The target is a polymer-forming cytoskeletal protein from a Pseudomonadota bacterium.

Target sequence: MIDRPCVIGSDVTIRGTLGGDEDLEVQGRIEGSVAISRHLVVAPSGALEAELDVANITINGSVRGNTRASGLAIIGAGAQVLGDIEAPRVVIEDGARFKGRIEMDFDLPANVEG

Starting antibody Fv (VH and VL, each numbered sequentially): VH: EVQLVQSGPELKKPGASVKVSCKASGYTFTKYDLNWVRQAPGQGLEWMGWIEVGEDILTYADDFKGRFVFSLDTSVSTAYLQISSLKAEDTAVYYCERMPGHQNWGQGTLVTVSS VL: DIQVTQSPSSLSASVGDRVTITCITSTDDFSTLNWYQQKPGKVPKLLISGEYRLQPGVPSRFSGSGSGTDFTLTISSLQPEDVATYYCLQETLDVDTFGQGTKVEIK

The two are predicted to dock like this:
Amino acid sequence: MIDRPCVIGSDVTIRGTLGGDEDLEVQGRIEGSVAISRHLVVAPSGALEAELDVANITINGSVRGNTRASGLAIIGAGAQVLGDIEAPRVVIEDGARFKGRIEMDFDLPANVEG
Amino acid sequence: EVQLVQSGPELKKPGASVKVSCKASGYTFTKYDLNWVRQAPGQGLEWMGWIEVGEDILTYADDFKGRFVFSLDTSVSTAYLQISSLKAEDTAVYYCERMPGHQNWGQGTLVTVSS
Amino acid sequence: DIQVTQSPSSLSASVGDRVTITCITSTDDFSTLNWYQQKPGKVPKLLISGEYRLQPGVPSRFSGSGSGTDFTLTISSLQPEDVATYYCLQETLDVDTFGQGTKVEIK
Repeated sequence: MIDRPCVIGSDVTIRGTLGGDEDLEVQGRIEGSVAISRHLVVAPSGALEAELDVANITINGSVRGNTRASGLAIIGAGAQVLGDIEAPRVVIEDGARFKGRIEMDFDLPANVEG
Repeated sequence: EVQLVQSGPELKKPGASVKVSCKASGYTFTKYDLNWVRQAPGQGLEWMGWIEVGEDILTYADDFKGRFVFSLDTSVSTAYLQISSLKAEDTAVYYCERMPGHQNWGQGTLVTVSS
Repeated sequence: DIQVTQSPSSLSASVGDRVTITCITSTDDFSTLNWYQQKPGKVPKLLISGEYRLQPGVPSRFSGSGSGTDFTLTISSLQPEDVATYYCLQETLDVDTFGQGTKVEIK
């Protein structure tokens, strides 16, 4: 069986809490919170007003709210982001529009990584 | 600790210039940006614009395009606001403020313009 | 052409009263709404970010709510140390806009 992302279509709005253990692509709107143990993709049409707790994230659409990623956060060239990002690695592509704090020392043991 | 220490009060005559400094410490200067905010006596807060420090990009609010000039000297972790052709209406306290987060403000610099 | 209107412009209340300050924005743009407290002679202090996120060290009697263009700061039980002017700020990617402020006094 080929693993495919769960896709939230462009005409869908979710208000509440979305959790899961799947790759997720959002083309529509989410308001609330998202907790995904895998990769979250915000498509160019996607709009999140949410607190995000994910493994990895790629933002090509709009995100308003704070993002916690345990791995990589990518803010793509067409993205708009208002809010803080906590992730060990953050990539901001040319053309991305971002306003918020970036914290890359998130979850590191203080006495080990000095 | 994060600190923004601004230059002291200025008393100027109309037509003069002033340069307010905002020296940052306790963080990596190029990783954060700075707002400039004005407050005339007895009045509310007015956003003047911001400096994207890492990119060295300056954005001015519409009412502050002209006589107001932001600048940086990253070698001393300092931002500047220069006001030319001072008018009495420029009398105000000028604040720098670190962004994002909006939790760290300079102490303010009173600029008084009077004959 | 963003406008942010606070109401009331001033109020006077007794210790223990519930205080509500309203902030109305002219646009429902991609933005966030913050609340500041400025005590007389002091620098502004961030109370609430993101419409509702209470900042560290801010008493729990302060709360924020609202969405779209209508936002509210509430003080559930006014205390003497809450005498201040309160400002909302609409923050966008390009422009920040302060409300005109609400002066809060004790009767």

All structures and binding outcomes here are computed predictions, and none has been measured.

## Step 1: VL L93S and D96L

The verdict on VL L93S with D96L is greatly reduced predicted binding. In the starting design, these CDR-L3 residues have different jobs: L93 rests against target Q80, L82, R97 and F98, while D96 forms a salt bridge with target K99. Serine gives up most of the nonpolar surface and leucine gives up the charge. Either loss could matter, but the variant has no reliable bound structure to inspect. The starting design stays.

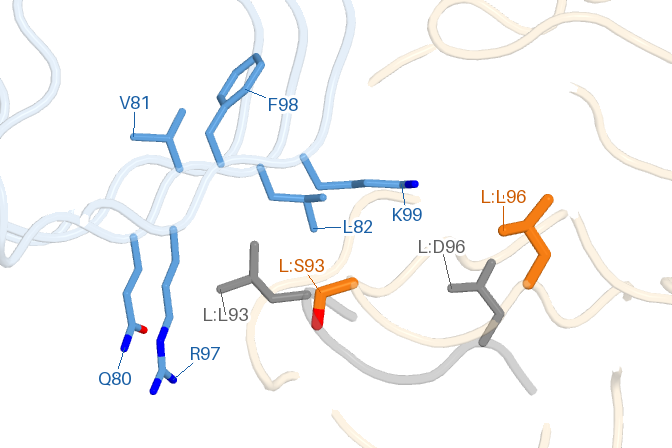
VL L93S and D96L, with old side chains in gray, new ones in orange, and target residues including L82, R97, F98 and K99 in blue. Throughout, dashed lines are the polar contacts of just the one model drawn; the description keeps to bonds found in a majority of the models.

## Step 2: VH E55R and VL F30D

Pairing VH E55R with VL F30D sharply weakens predicted affinity. VH E55 has no lasting target contact, whereas VL F30, in CDR-L1, covers target S62 to R64 and Q80 to L82. Trading that ring for a small charged group plausibly removes an anchor, and the variant cannot be placed on the target with confidence. The pair is set aside.

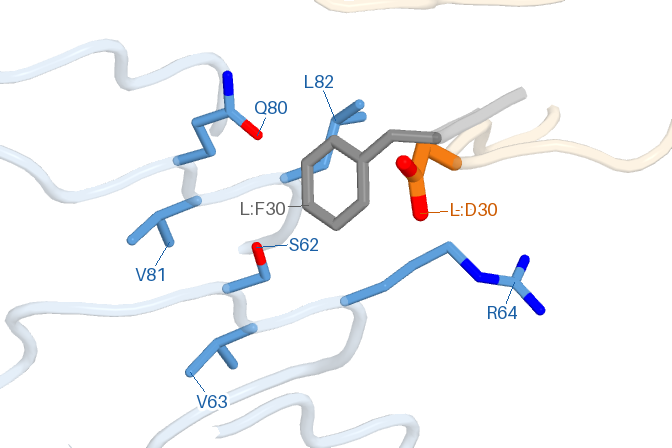
VL F30D beside target S62 to R64 and Q80 to L82.

## Step 3: VH E55R and P100S, VL F30D

Together, the VH E55R, VH P100S and VL F30D mutations boost predicted affinity over the starting design. The Fv shifts on the target, and VH R55 now hydrogen-bonds to the backbone of target E93 and A96. VH E97 gains a salt bridge with target R101, and VH K31 and Y32 settle against target M104.

There are costs. VL D30 only grazes target R64 and L82, and salt bridges from VL R53 to target E51 and from VL E91 to target K99 disappear. Where VH P100 lay against target G100 and R101, serine just brushes R101 and I102.

Only VH P100S separates this variant from step 2, so it makes the difference in this background. Since the serine touches so little, a reasonable inference is that removing proline's rigid ring lets CDR-H3 adopt a new fit. All three mutations carry forward.

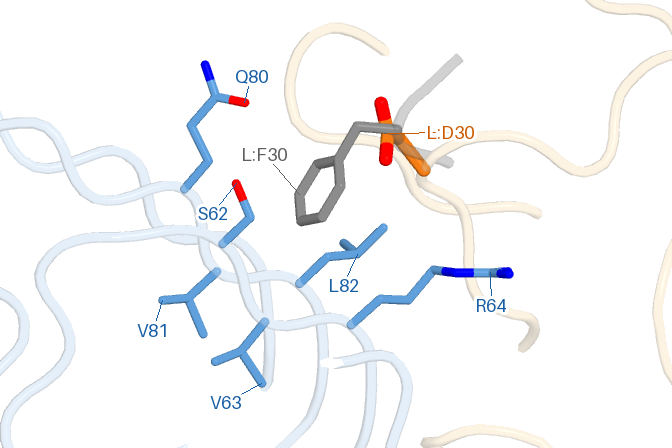
VL F30D with target residues including R64, Q80 and L82.

## Step 4: VL T32I, R53F and L93G

The bottom line on VL T32I, R53F and L93G is much poorer predicted binding. In the best design so far, VL T32 touches target L82, VL R53 lies against target N66 and D84, and VL L93 meets target Q80 and R97 to K99. Phenylalanine brings a nonpolar ring to a polar patch, while glycine removes the leucine side chain altogether. Both are suspects, but no dependable pose emerges, and the step 3 design stays.

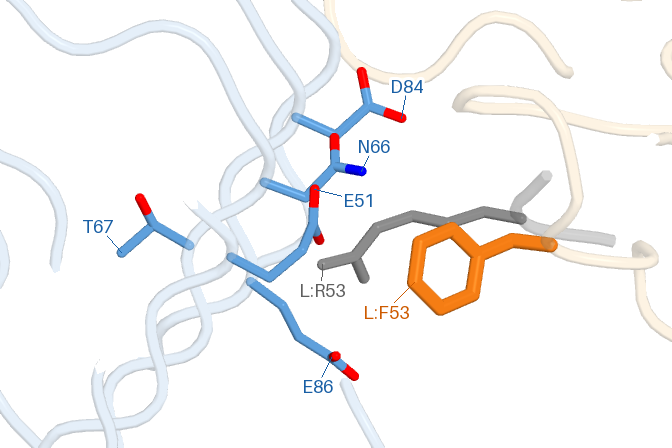
VL R53F laid onto the earlier design's pose, near target N66, D84 and E86.

## Step 5: VH E97R and G101P, VL Y52K

Under VH E97R, VH G101P and VL Y52K, modelled binding is impaired. Reversing the charge at VH 97 removes the salt bridge to target R101, as one would expect of two arginines. VL K52 loses the tyrosine's hydrogen bond and packing with target E51. VH P101 keeps the backbone hydrogen bond to target I102 and adds packing there, but the Fv moves and VH K31 and Y32 leave target M104. New CDR-H3 contacts apparently fail to compensate, and nothing is kept.

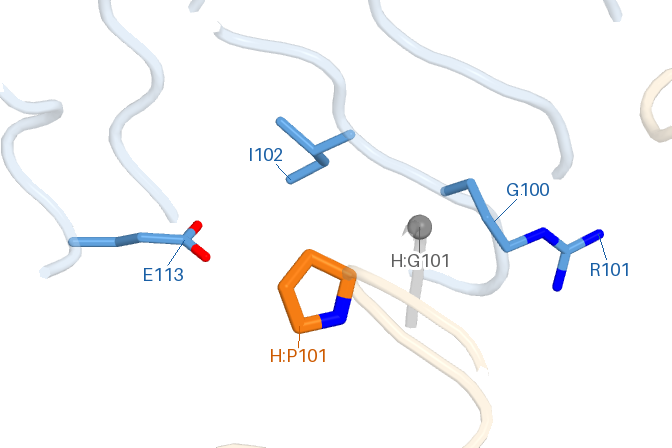
VH G101P near target G100, R101 and I102, with the old binder laid onto the new pose.

## Step 6: VL T92N, L93E and D94N

For VL T92N, L93E and D94N, the computed verdict is greatly reduced binding. VL N92 retains the hydrogen bond to target K99, which uses the binder's backbone. The salt bridge to target R97 passes from VL 94 to VL E93, but glutamate does not reproduce leucine's packing with target Q80, F98 and K99. This suggests that a charge pair alone is not enough here. The mutations are dropped.

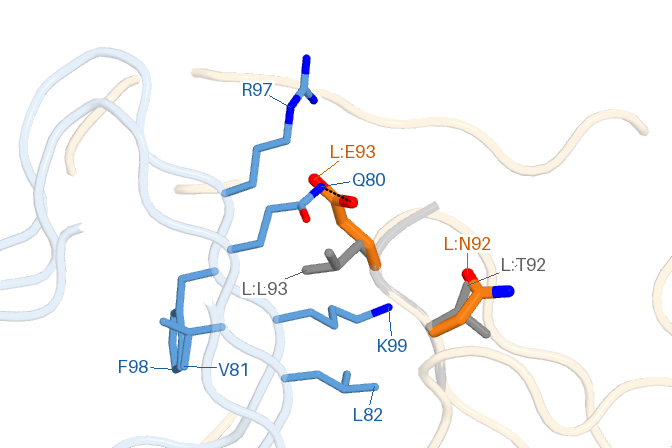
VL L93E and T92N beside target Q80, R97, F98 and K99.

## Step 7: VH R98D, VL G50Q and L93Q

Combining VH R98D, VL G50Q and VL L93Q severely weakens predicted affinity. Beforehand, VH R98 makes a backbone hydrogen bond to target R101, and VL G50 does so with target N66 and D84. New side chains could disturb those loops, and glutamine again makes VL 93 polar. Without a trustworthy pose the cause remains open, and the step 3 design stands.

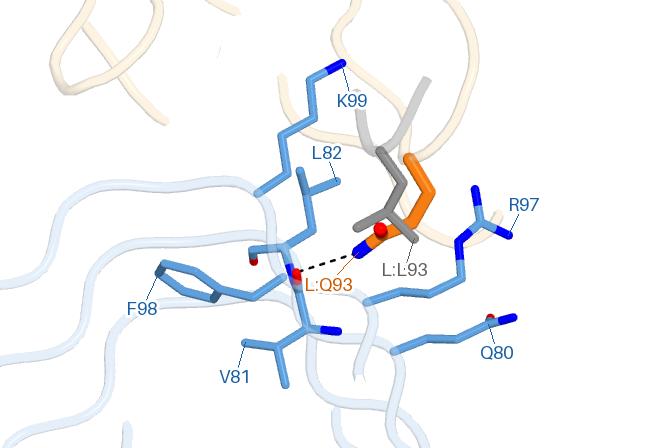
VL L93Q with target Q80 to L82 and R97 to K99.

## Step 8: VL T32I, G50D and Y52L

The VL T32I, G50D and Y52L mutations leave predicted affinity about as it is. VL I32 reaches target R64 as well as L82. VL D50 replaces glycine's backbone bonds with a salt bridge to target R64 and a hydrogen bond to target N66, but sits near the like charge of target E51. VL L52 loses the tyrosine's contacts with that glutamate. Gains and losses seem to cancel, so none is adopted. The tolerance of T32I here also makes it a less likely culprit in step 4.

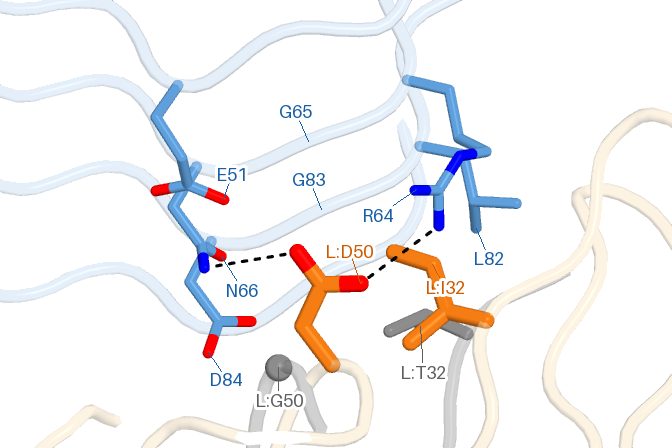
VL G50D and T32I among target E51, R64, N66 and L82.

## Step 9: VL R53H and L93W

The bottom line on VL R53H with L93W is poorer predicted binding. Tryptophan keeps leucine's partners and adds target V81 and L82. The shorter histidine, however, loses target D84 and hardly reaches N66, and VL G50 loses its bond to that asparagine. The weakened CDR-L2 contacts may be responsible, though the bulky tryptophan cannot be excluded. Neither mutation is kept.

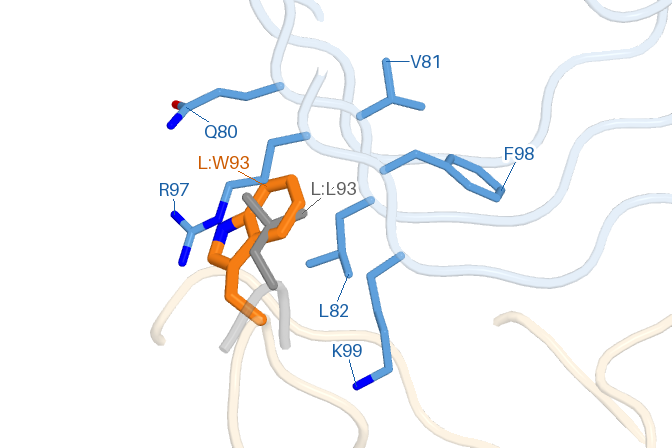
VL L93W beside target V81, L82, R97 and F98.

## Step 10: VH Y32V and VL S49Y

Binding under VH Y32V and VL S49Y is predicted to be strongly impaired. Valine, in CDR-H1, no longer reaches target M104. At framework position VL 49, serine's hydrogen bond to target D84 gives way to glancing tyrosine contacts with target N66 and D84. Tyrosine also has a hydroxyl, but probably holds it too far out to make the same bond. Both mutations are discarded.

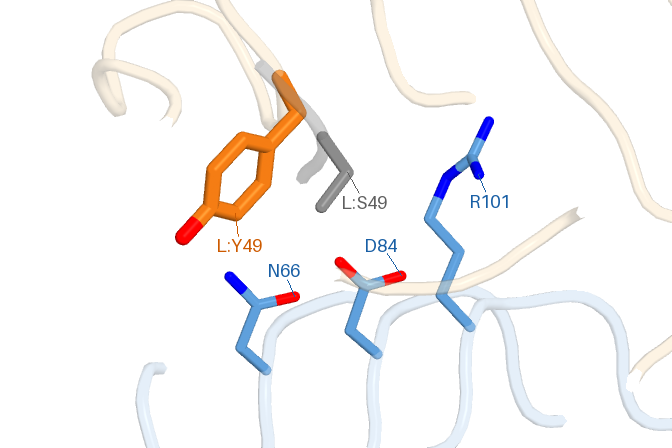
VL S49Y near target N66, D84 and R101.

## Step 11: VH R98Q and S100A, VL L93F

The verdict on VH R98Q, VH S100A and VL L93F is essentially unchanged predicted binding. VH Q98 keeps a backbone hydrogen bond to target R101 and VH A100 forms one, illustrating that such bonds need no particular side chain. VL F93 covers the same target residues as the tryptophan in step 9. A hydrophobic ring thus appears acceptable there, without evident advantage. The step 3 design remains the best design so far.

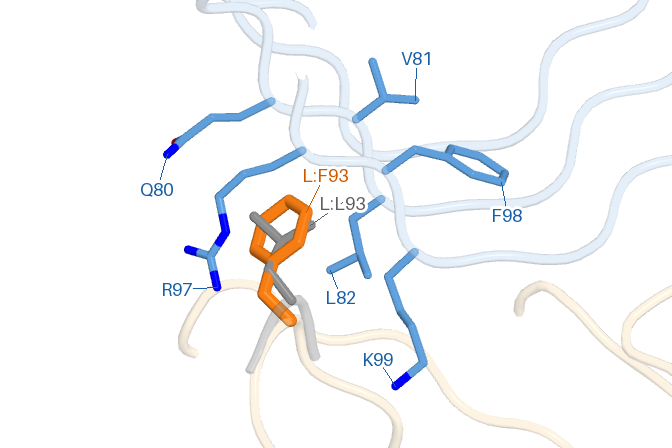
VL L93F with target Q80 to L82 and R97 to K99.

## Step 12: VH W50Y and M99W

Introducing VH W50Y and M99W greatly weakens computed affinity. Both original residues lie against target K99, whose long hydrocarbon stem suits nonpolar neighbors. VH W99 still touches it, but VH Y50 does not. The Fv also shifts, losing the CDR-H1 contacts with target M104 and the bond from VH R55 to target A96. Reshaping one spot seems to disturb the wider fit, and the pair is dropped.

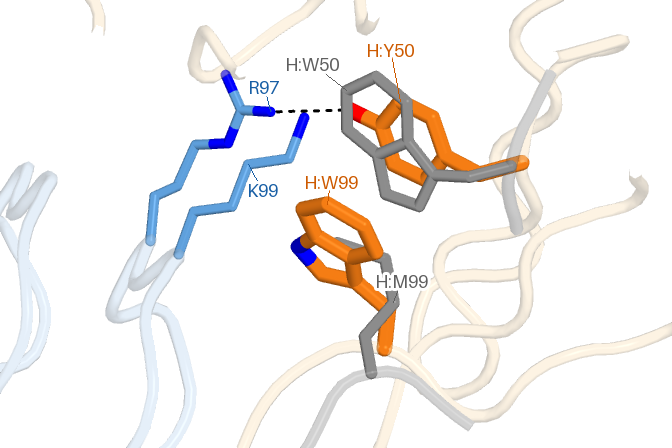
VH M99W and W50Y near target R97 and K99, with the old binder laid onto the new pose.

## Step 13: VH G101L, VL T32W and S49T

The VH G101L, VL T32W and VL S49T mutations boost predicted affinity. Where threonine touched only target L82, VL W32 spreads across target R64 to N66 and L82 to D84. Target G65 and G83 lack side chains, which likely leaves room for the flat ring. VH L101 trades glycine's backbone bond to target I102 for packing against target D84, E86, R101 and E103. VL T49 preserves the hydrogen bond to target D84.

The added packing plausibly outweighs the backbone bonds lost, including those from VH R98 to target R101 and VL G50 to target N66, though no single mutation can be credited. All three join the best design so far.

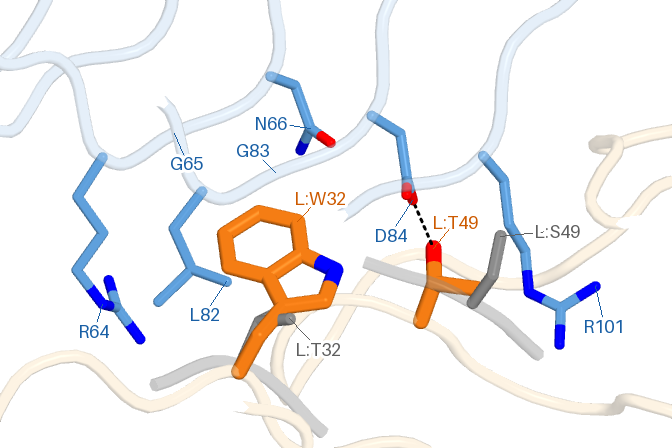
VL T32W and S49T with target R64 to N66 and L82 to D84.

## Step 14: VH S100D and VL T92P

The bottom line on VH S100D with VL T92P is far poorer predicted binding. In the step 13 design, these positions make backbone hydrogen bonds to target R101 and K99, respectively. Proline may distort CDR-L3, and aspartate may put a charge where it is poorly accommodated. These remain guesses because no convincing pose is found. The step 13 design stays.

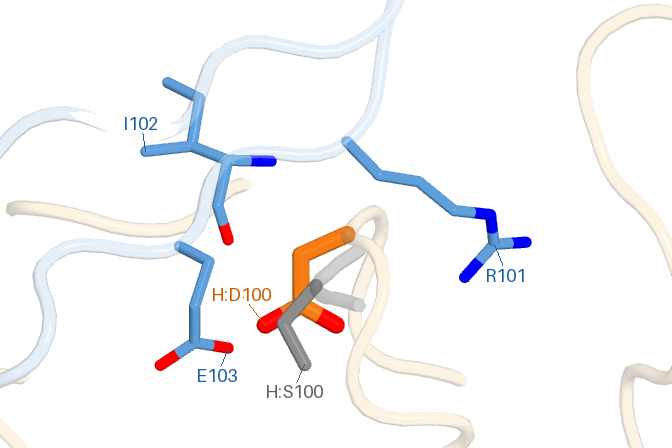
VH S100D laid onto the earlier design's pose, beside target R101, I102 and E103.

## Step 15: VH G54I and Q103S

Predicted binding under VH G54I and Q103S is improved. In CDR-H2, a glycine with no stable contact becomes an isoleucine nestled against target I102 and M104, a natural hydrophobic match. VH 103 has no lasting contact before or after, so G54I is the likelier contributor, although it is not tested alone. VH W50 also gains target F98 and VH M99 gains target R101, while VL T92 loses its backbone bond to target K99. Both mutations are kept.

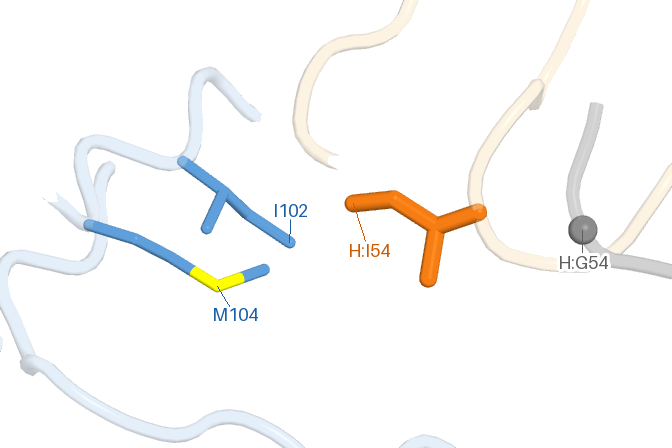
VH G54I beside target I102 and M104.

## The resulting design

The step 15 design is the best overall, with far better predicted binding than the start. It carries VH G54I, E55R, P100S, G101L and Q103S, and VL F30D, T32W and S49T.

Final sequence: VH: EVQLVQSGPELKKPGASVKVSCKASGYTFTKYDLNWVRQAPGQGLEWMGWIEVIRDILTYADDFKGRFVFSLDTSVSTAYLQISSLKAEDTAVYYCERMSLHSNWGQGTLVTVSS VL: DIQVTQSPSSLSASVGDRVTITCITSTDDDSWLNWYQQKPGKVPKLLITGEYRLQPGVPSRFSGSGSGTDFTLTISSLQPEDVATYYCLQETLDVDTFGQGTKVEIK

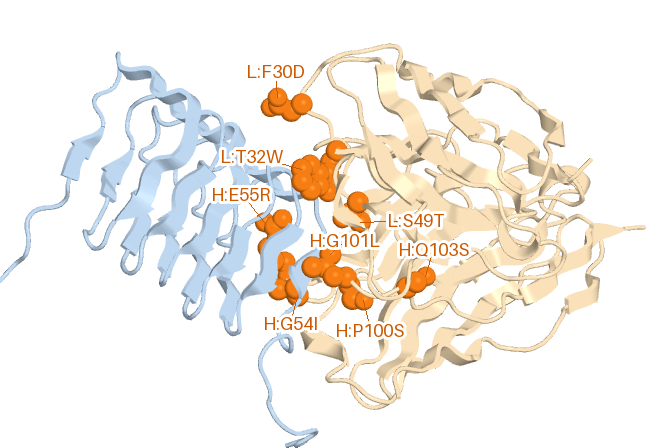
The final complex, with the target in pale blue, the binder in pale orange and side chains that differ from the start as orange spheres.

## What this target wants

The predictions favor substantial nonpolar side chains across the interface: VL W32 over target G65, L82 and G83, VH L101 along target R101 and E103, VH I54 against target I102 and M104, and VH W50 against target F98 and K99. VL 93, beside target F98, suits leucine or phenylalanine.

They also favor complementary polar partners. Acidic VH E97 and VL E51, D94 and D96 pair with target R101, R64, R97 and K99, respectively. VH R55 reaches the target backbone at E93 and A96, and VL R53 meets target N66 and E86. VL 49 suits a small hydroxyl side chain facing target D84, and VH 100 suits a small, uncharged residue such as serine or alanine.

The predictions argue against glycine or polar residues at VL 93, removing the acidic partners, enlarging VL 49 to tyrosine, shrinking VH Y32, and reshaping VH W50 and M99 together. Because every step combines mutations, these preferences are inferences about residues working together.